The target is DEK from Mesangiospermae, whose residues appear without a prefix: MEAEAEAEAARKAEEGIEEKILGALRARVSDFKEQADSITLENVRRTLEKDLGMNAYALDAHKRFIKQSLEQV

The starting antibody Fv, numbered sequentially along its heavy (H:) and light (L:) chains: VH: QVQLQQSGAELVKPGASVKISCKASGVTSNDFDMNWVKQRPGKGLEWIGQINLEDGDINYNGKFKGKATLTADKSSSTAYMQLSSLSSEDSAVYFCARDDPSSKFLMMAYWGQGTSVTVSS VL: DIQMTQTTSSLSASLGDRVTISCRASQDIGYYLNWYQQKPDGTVKLLIYYTTRLFSGVPSRFSGSGSGTDYSLTISNLEQEDIATYFCQQYPTILYTFGGGTKLEIK

Here is the predicted structure of the unmutated complex.
């Protein structure tokens, strides 16, 4: 029904932003590895927001996904 | 199973400070966010801030900067909140609430029982 | 700051009823919305996260829906233990804000 349609829409929206985040991370992986001793997870989010053309702090809602994705790369 | 145990009720004088604790048990890692939430009598809920028990990362609601100070002791899995320069507006129940770090979504999955702070002369 | 409004502060219903509690954001919050239950004894539990996702151990009679600025919590087949105050909470950034709450009573 309507609730099931909204759950699917929310799932697709989350998948869409996750794909953008992963793409931006892959483009930056060498830069972040070179800065590993000095870079913070907050700095990573601020950088990805600029790369993606998003407002500052827009990726804070995805901080755990970004942290988990960085640990895998 | 995850449980949060908060320190007991506080009766304090205006201008004083109080430090309340929240001990997490049933956890296998300190890599989680502990949130603090204020509820005044007959009022809604206000988020104060959060601290990650593993790396010490802190985020404050700007309204509570200078009022609340968050700290943690990861060896005991305990979070602390100090409230300073207490006034009657600080009389409230204060909750700790931790996230679910297995989820990529942000939420307050587990809540402590609350700590009542009463500021009176 | 994003303002969260629950215009119904108190709601009375009968056992077995279907109840819907509304929550409105001052701007689009992109499904970043959670629902909490506070029992009369003060205990608080997470019900729904990310608009529609049921937290572990929560009865399936609870459901969430919405998008943009308009969100709702639905309780089907209302039970006595559902006497509580219900709060919505948003998080598009890490500055969380809550709705004012909707107190549900059973007549």
């Amino acid at each position: 029904m309507e609730a099931e349609a909204e759950a699917e829409a929310a799932r697709k929206a989350e998948e869409g932003i996750e794909e953008k985040i992963l793409g931006a991370l892959r483009a930056r992986v060498s830069d972040f590895k070179e800065q590993a001793d000095s870079i913070t997870l907050e700095n990573v989010r601020r950088t990805l927001e600029k790369d993606l053309g998003m407002n500052a702090y827009a990726l804070d809602a995805h901080k755990r996904f970004i942290k988990q994705s960085l640990e895998q790369v | 199973q995850v449980q949060l145990q908060q320190s007991g009720a506080e009766l304090v004088k205006p201008g004083a400070s109080v430090k309340i604790s929240c001990k997490a048990s049933g956890v296998t890692s300190n890599d989680f966010d502990m949130n603090w939430v204020k509820q005044r009598p007959g009022k809604g809920l206000e988020w104060i801030g959060q601290i990650n028990l593993e790396d010490g990362d802190i985020n404050y609601n700007g309204k509570f900067k200078g009022k609340a100070t968050l700290t943690a002791d990861k060896s005991s899995s305990t979070a602390y909140m100090q409230l300073s320069s207490l006034s009657s507006e600080d009389s409230a129940v204060y909750f700790c609430a931790r996230d679910d770090p297995s989820s990529k979504f942000l939420m307050m999955a587990y809540w402590g029982q609350g700590t009542s702070v009463t500021v009176s002369s | 700051d994003i303002q969260m409004t629950q215009t119904t502060s108190s709601l009375s219903a009968s056992l077995g009823d279907r109840v819907t509690i509304s929550c409105r954001a001052s701007q689009d919050i992109g499904y970043y919305l959670n629902w909490y239950q506070q029992k009369p004894d003060g205990t608080v539990k997470l019900l729904i996260y990310y608009t529609t996702r049921l937290f572990s151990g929560v009865p399936s009679r609870f459901s969430g829906s919405g998008s943009g600025t308009d969100y709702s919590l639905t309780i089907s087949n209302l039970e006595q233990e559902d006497i509580a105050t219900y709060f919505c909470q948003q998080y598009p950034t890490i500055l969380y804000t809550f709705g004012g709450g909707t107190k549900l009573e059973i007549k």

All structures and binding outcomes here are computed predictions, and none comes from an experiment.

Problem: What happens when H:D55G in CDR-H2 is combined with H:L106W in CDR-H3?

Solution: The pair is expected to reduce affinity, so the starting design remains the baseline. H:D55 only grazes K67, whereas H:L106 rests against A61 and K63. Tryptophan may be too bulky for that space, but the variant cannot be placed reliably on DEK, and either mutation could be responsible.

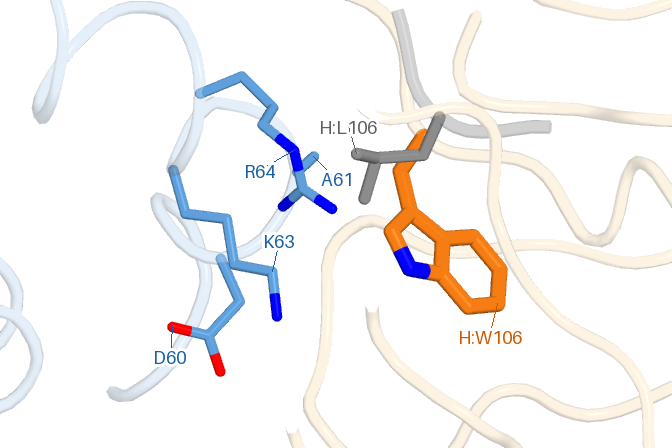
H:L106W near target D60, A61, K63 and R64, with the old side chain gray, the new one orange and target residues blue. In every panel, a dashed line is a polar contact in that particular model; the text follows the consensus of the predictions, so the two can differ.

Problem: How do H:D99E and H:F105M in CDR-H3 fare alongside L:Y32R in CDR-L1?

Solution: They are expected to reduce affinity sharply and are dropped. In the baseline, H:D99 forms a salt bridge with R64, while H:F105 lies against E14 and has a backbone hydrogen bond with R64. L:Y32 covers A61 and target H62, hydrogen bonding to the latter. Trading rings for flexible chains may loosen this fit, though no dependable pose emerges to confirm it.

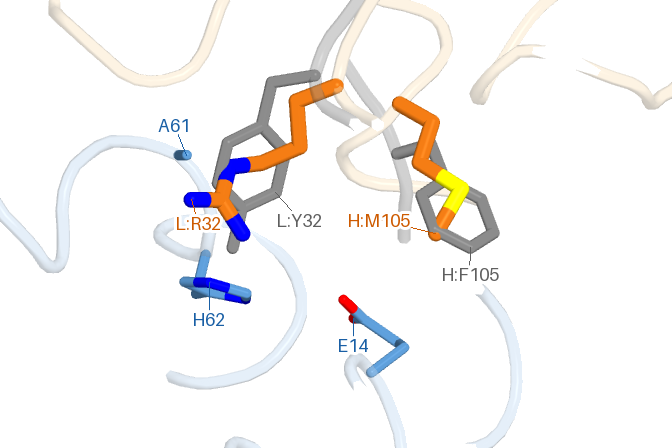
L:Y32R and H:F105M, superimposed on the baseline pose, with target E14, A61 and H62.

Problem: What follows from H:K104L in CDR-H3 and L:Y91D in CDR-L3?

Solution: A large reduction in affinity is expected, and the baseline stands. H:K104 lies along E18 and F65 and pairs its charge with E18, which leucine cannot do. L:Y91 contacts A61, a small nonpolar residue that would probably suit aspartate poorly. The new pose is uncertain, and the effects cannot be separated.

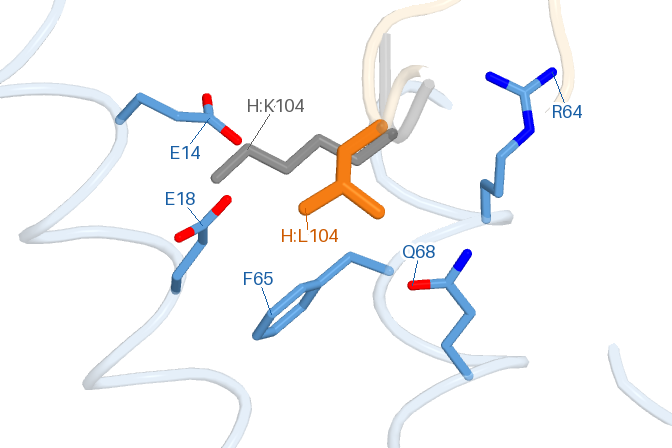
H:K104L among target E14, E18, R64, F65 and Q68.

Problem: Suppose CDR-H3 takes both H:S103W and H:F105N. What is the effect?

Solution: This round is expected to reduce affinity greatly, so neither is kept. Both original residues make backbone hydrogen bonds with R64, and the H:F105 ring meets E14. Adding bulk at one position and removing a ring at the other could distort the loop, although the variant has no trustworthy pose to inspect.

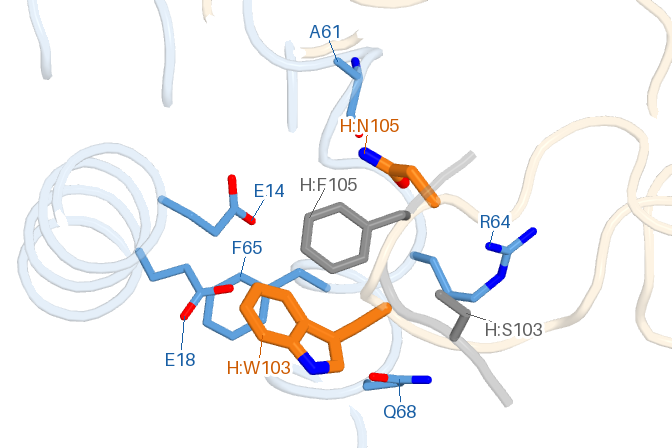
H:S103W and H:F105N, overlaid on the baseline pose, near target E14, E18, R64 and F65.

Problem: What does L:Y31I in CDR-L1 do by itself?

Solution: It is expected to reduce affinity, and tyrosine stays. The ring lies across A9, A10 and A13 on a target helix, while isoleucine makes no lasting contact. Small alanines probably leave a flat surface that a broad ring covers best. Elsewhere, H:K104 and H:F105 lose their packing against E18 and E14, respectively. A new L:Y32 hydrogen bond to E14 and relief of the like-charge approach between H:D31 and E71 apparently do not compensate.

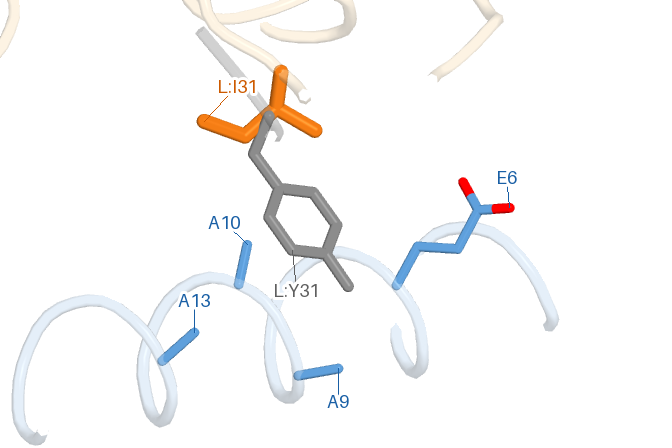
L:Y31I beside target E6, A9, A10 and A13.

Problem: Where do H:D100N and H:L106F in CDR-H3, plus L:Y31M in CDR-L1, leave the design?

Solution: Affinity is expected to be much reduced, and the baseline is retained. H:D100 only brushes R64, but H:L106 fits against A61 and K63, and L:Y31 covers the alanine patch. Disturbed packing is one possible cause, though without a reliable new pose that remains a guess.

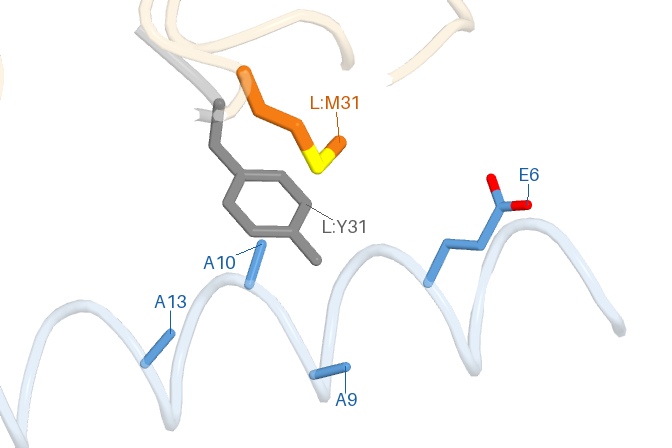
L:Y31M with target E6, A9, A10 and A13.

Problem: And what does H:D100N in CDR-H3 do alone?

Solution: Even alone, it is expected to reduce affinity severely, and it is rejected. No convincing pose remains, a result that the aspartate's faint contact with R64 does not explain. Its charge may help shape the loop or attract this basic part of DEK. This mutation could therefore account for the previous round by itself.

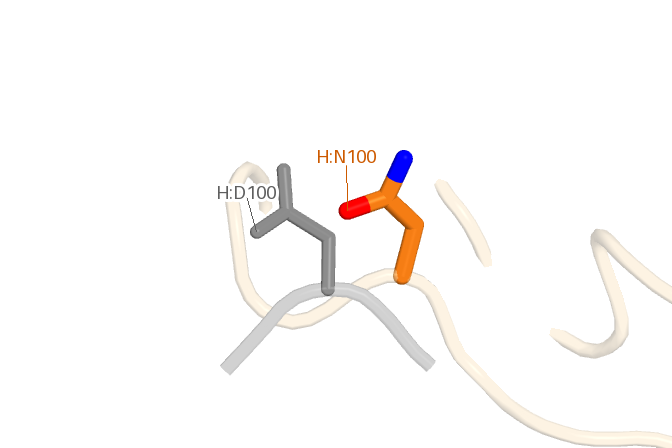
H:D100N, with no target residue near enough to be drawn.

Problem: What comes of H:D55Y in CDR-H2, H:D100S in CDR-H3 and L:P92L in CDR-L3?

Solution: Together they are expected to reduce affinity steeply, so none carries forward. The original contacts are all light: H:D55 with K67, H:D100 with R64, and L:P92 with Y57, A58 and A61. The variant's placement is unresolved. Losing H:D100 again is a reasonable suspect, but the other mutations may contribute.

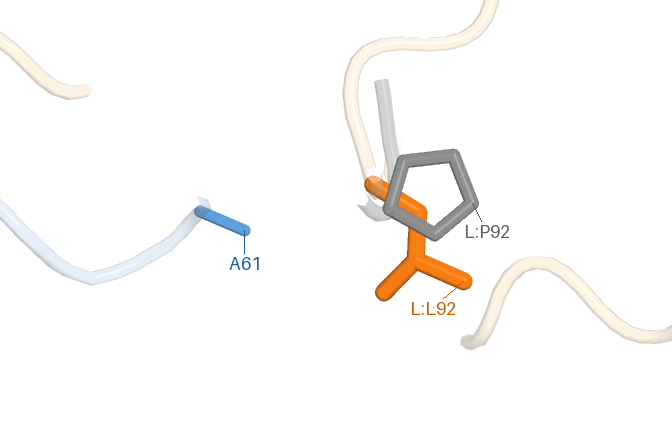
L:P92L, superimposed on the baseline pose, next to target A61.

Problem: How does the design respond to H:F105Y and H:M108L in CDR-H3 with L:T52S in CDR-L2?

Solution: Reduced affinity is expected, leaving the baseline in place. H:Y105 preserves the phenylalanine's contacts and adds a hydrogen bond to E14, while neither H:M108 nor H:L108 steadily touches DEK. L:T52 sits against A7, which serine, a methyl group shorter, scarcely reaches. Lost packing or a change within the antibody may outweigh the added bond.

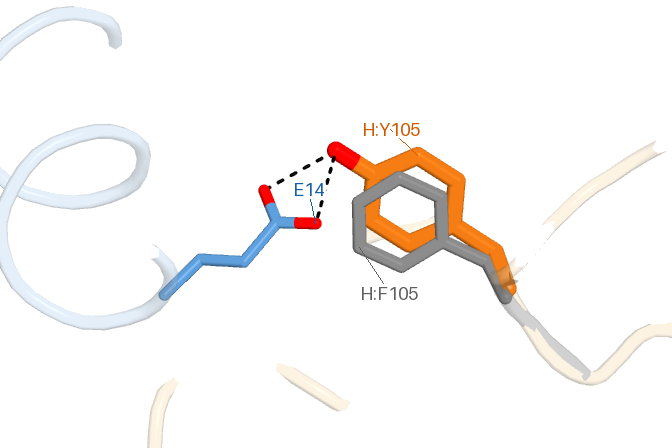
H:F105Y beside target E14.

Problem: What is the result of pairing H:L106Y in CDR-H3 with L:I94N in CDR-L3?

Solution: The combination is expected to reduce affinity and is set aside. H:L106 and L:I94 both lean on K63, and also on A61 and D60, respectively. The variant gives no clear pose, but this patch may prefer aliphatic side chains to larger or more polar ones.

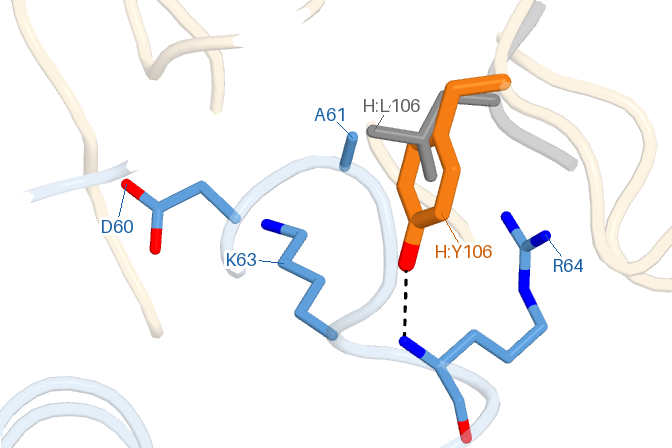
H:L106Y near target D60, A61, K63 and R64.

Problem: What if H:D31R in CDR-H1, H:D100R in CDR-H3 and L:Y91F in CDR-L3 arrive together?

Solution: They are expected to reduce affinity markedly, and all are discarded. H:D31 forms a salt bridge with K67, albeit near the acidic E71. H:D100 skims R64, and L:Y91 meets A61. The new arginines could repel K67 and R64, but the pose is too uncertain to test this or to judge the lost tyrosine hydroxyl.

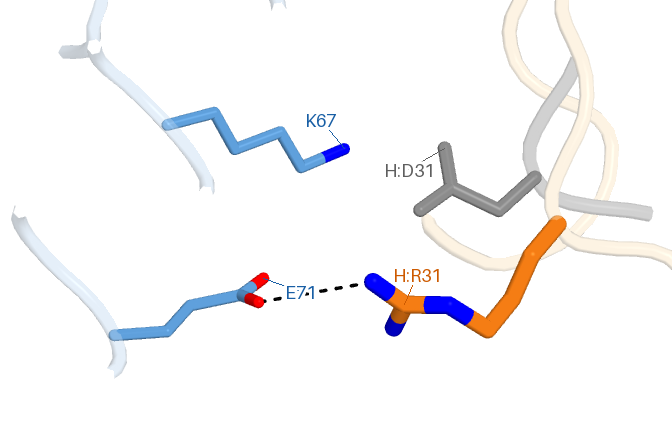
H:D31R with target K67 and E71.

Problem: What does L:R53N in CDR-L2 do by itself?

Solution: It is expected to enhance affinity, and the variant becomes the baseline. L:R53 makes glancing contact with target R11, whereas asparagine has no steady partner on DEK. The likely benefit is the removal of a positive charge from beside another, which requires no new contact.

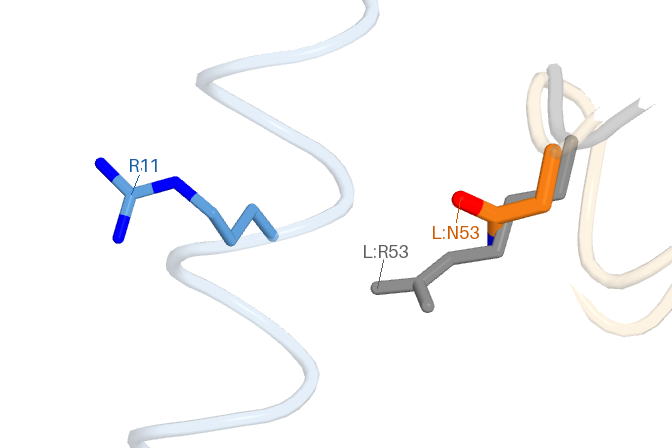
L:R53N near target R11.

Problem: How does H:D33E in CDR-H1 fare with L:Y50W and L:T52S in CDR-L2?

Solution: Against the new baseline, this set is expected to reduce affinity and is not adopted. H:D33 forms salt bridges with K63 and R64, but the longer glutamate holds only K63. L:W50 still covers A10 and E14, yet lacks the tyrosine's hydrogen bond to the A10 backbone. L:S52 lets go of A7, and L:Y31 loses its packing with A9. Any of these losses could matter.

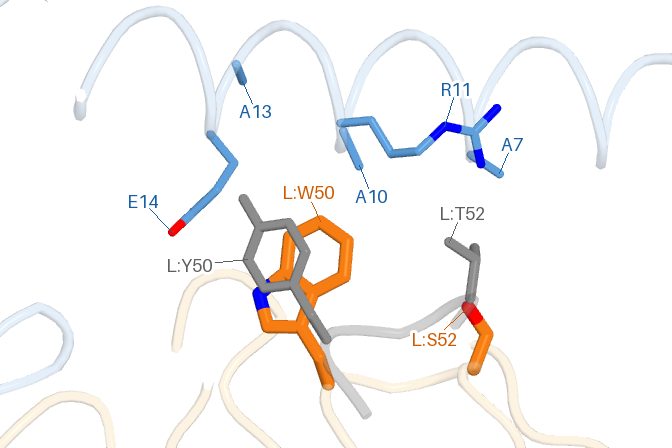
L:Y50W and L:T52S along target A7, A10, R11, A13 and E14.

Problem: What follows from H:N30T in CDR-H1 and L:P92V in CDR-L3?

Solution: Enhanced affinity is expected, so both join the baseline. Neither H:N30 nor H:T30 holds a contact with DEK. Like the proline, L:V92 lightly touches Y57 and A61, but it brushes D60 in place of A58. Nearby, L:I94 gains a backbone hydrogen bond with D60. Replacing the rigid proline may let the loop settle, although neither mutation is tested alone.

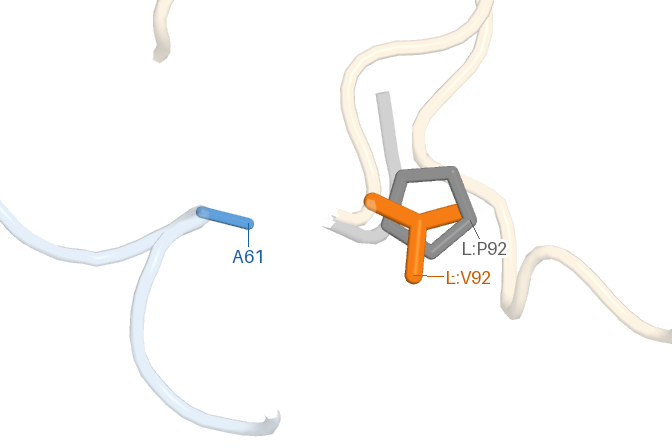
L:P92V next to target A61.

Problem: What is the effect of L:Y31F, which removes a hydroxyl from CDR-L1?

Solution: This mutation is expected to reduce affinity, and tyrosine is kept. Phenylalanine still covers A9, A10 and A13, so the local contacts do not explain the result. Elsewhere, H:K104 loses a salt bridge with E14 that the current baseline has. Together with L:Y31I, this suggests that the hydroxyl matters as well as the ring, perhaps indirectly.

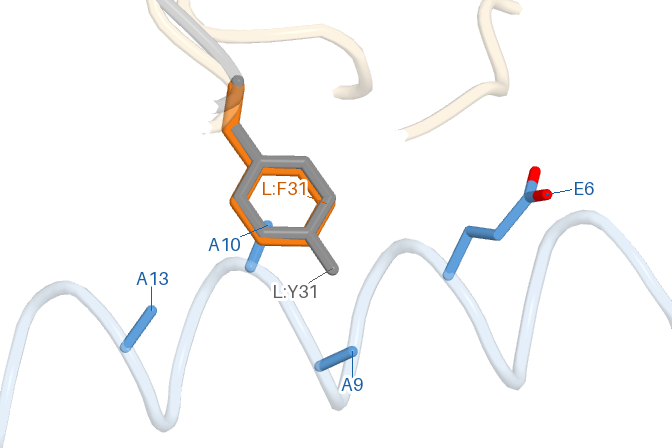
L:Y31F facing target E6, A9, A10 and A13.

Problem: Where do H:D99Q in CDR-H3, L:F55Y in CDR-L2 and L:I94L in CDR-L3 take the design?

Solution: They are expected to enhance affinity and enter the baseline together. H:Q99 stays against R64 but gives up the salt bridge. L:L94 still rests on D60 and K63, without the backbone hydrogen bond to D60, and neither L:F55 nor L:Y55 steadily contacts DEK.

Other backbone hydrogen bonds rearrange: H:P101 takes over from H:D100 at R64 and releases Q68, while L:Y50 gains a bond to the E14 backbone. H:K104 also loses packing with E14. These exchanges may reflect a better overall fit, but they single out no mutation as the cause.

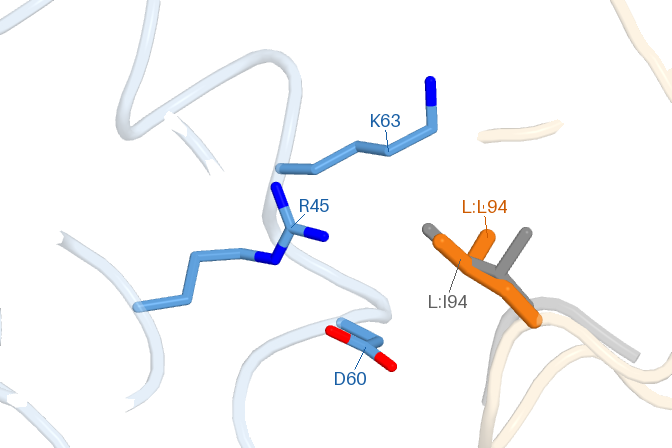
L:I94L among target R45, D60 and K63.

Problem: What comes of H:F32Y in CDR-H1 with H:Q50M in CDR-H2?

Solution: Affinity is expected to stay about the same, so the baseline is unchanged. H:Y32 grazes R64 just as phenylalanine does. H:M50 settles against K63, which glutamine by now hardly reaches, but the closer contact brings no evident net gain in this pair.

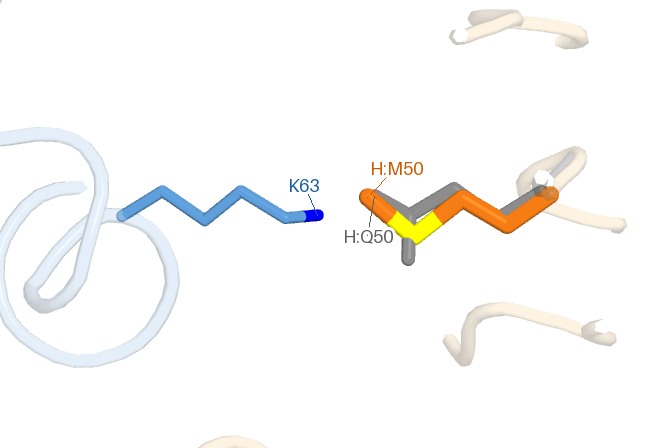
H:Q50M beside target K63.

The best design carries H:N30T, H:D99Q, L:R53N, L:F55Y, L:P92V and L:I94L, which together are expected to enhance affinity greatly over the start, with a confidently modelled interface. Its sequence is: VH: QVQLQQSGAELVKPGASVKISCKASGVTSTDFDMNWVKQRPGKGLEWIGQINLEDGDINYNGKFKGKATLTADKSSSTAYMQLSSLSSEDSAVYFCARQDPSSKFLMMAYWGQGTSVTVSS VL: DIQMTQTTSSLSASLGDRVTISCRASQDIGYYLNWYQQKPDGTVKLLIYYTTNLYSGVPSRFSGSGSGTDYSLTISNLEQEDIATYFCQQYVTLLYTFGGGTKLEIK

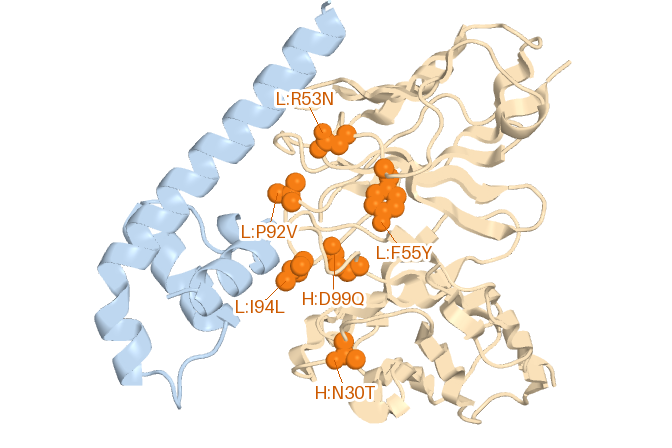
The whole final complex, with DEK pale blue, the antibody pale orange and the side chains that differ from the start as orange spheres.

The predictions favor a binder that lays tyrosines over DEK's alanine-rich surfaces. L:Y31 covers A9, A10 and A13, and L:Y50 both covers and hydrogen bonds to A10 and E14. L:Y32 and L:Y91 meet A61, with L:Y32 also bonding to target H62. Smaller residues complete the fit: L:T52 at A7, the framework L:G66 backbone at E6, and the aliphatic H:L106 and L:L94 around K63.

They also favor complementary charges. H:D31 and H:D55 pair with K67, H:D33 with K63, and H:K104 with E14 and E18, beside the ring of H:F105. Target R64 is held by packing from H:Q99 and H:L106 and by backbone hydrogen bonds with H:D31, H:P101 and H:S103, so a salt bridge there appears dispensable.

The clearest things to avoid, each shown by a single mutation, are neutralizing H:D100 with asparagine, replacing L:Y31 with isoleucine or phenylalanine, and leaving L:R53 near target R11. The predictions also lean against aromatic replacements for H:L106, serine in place of L:T52, and substitutions at H:K104 or H:F105, though that evidence comes only from combined mutations.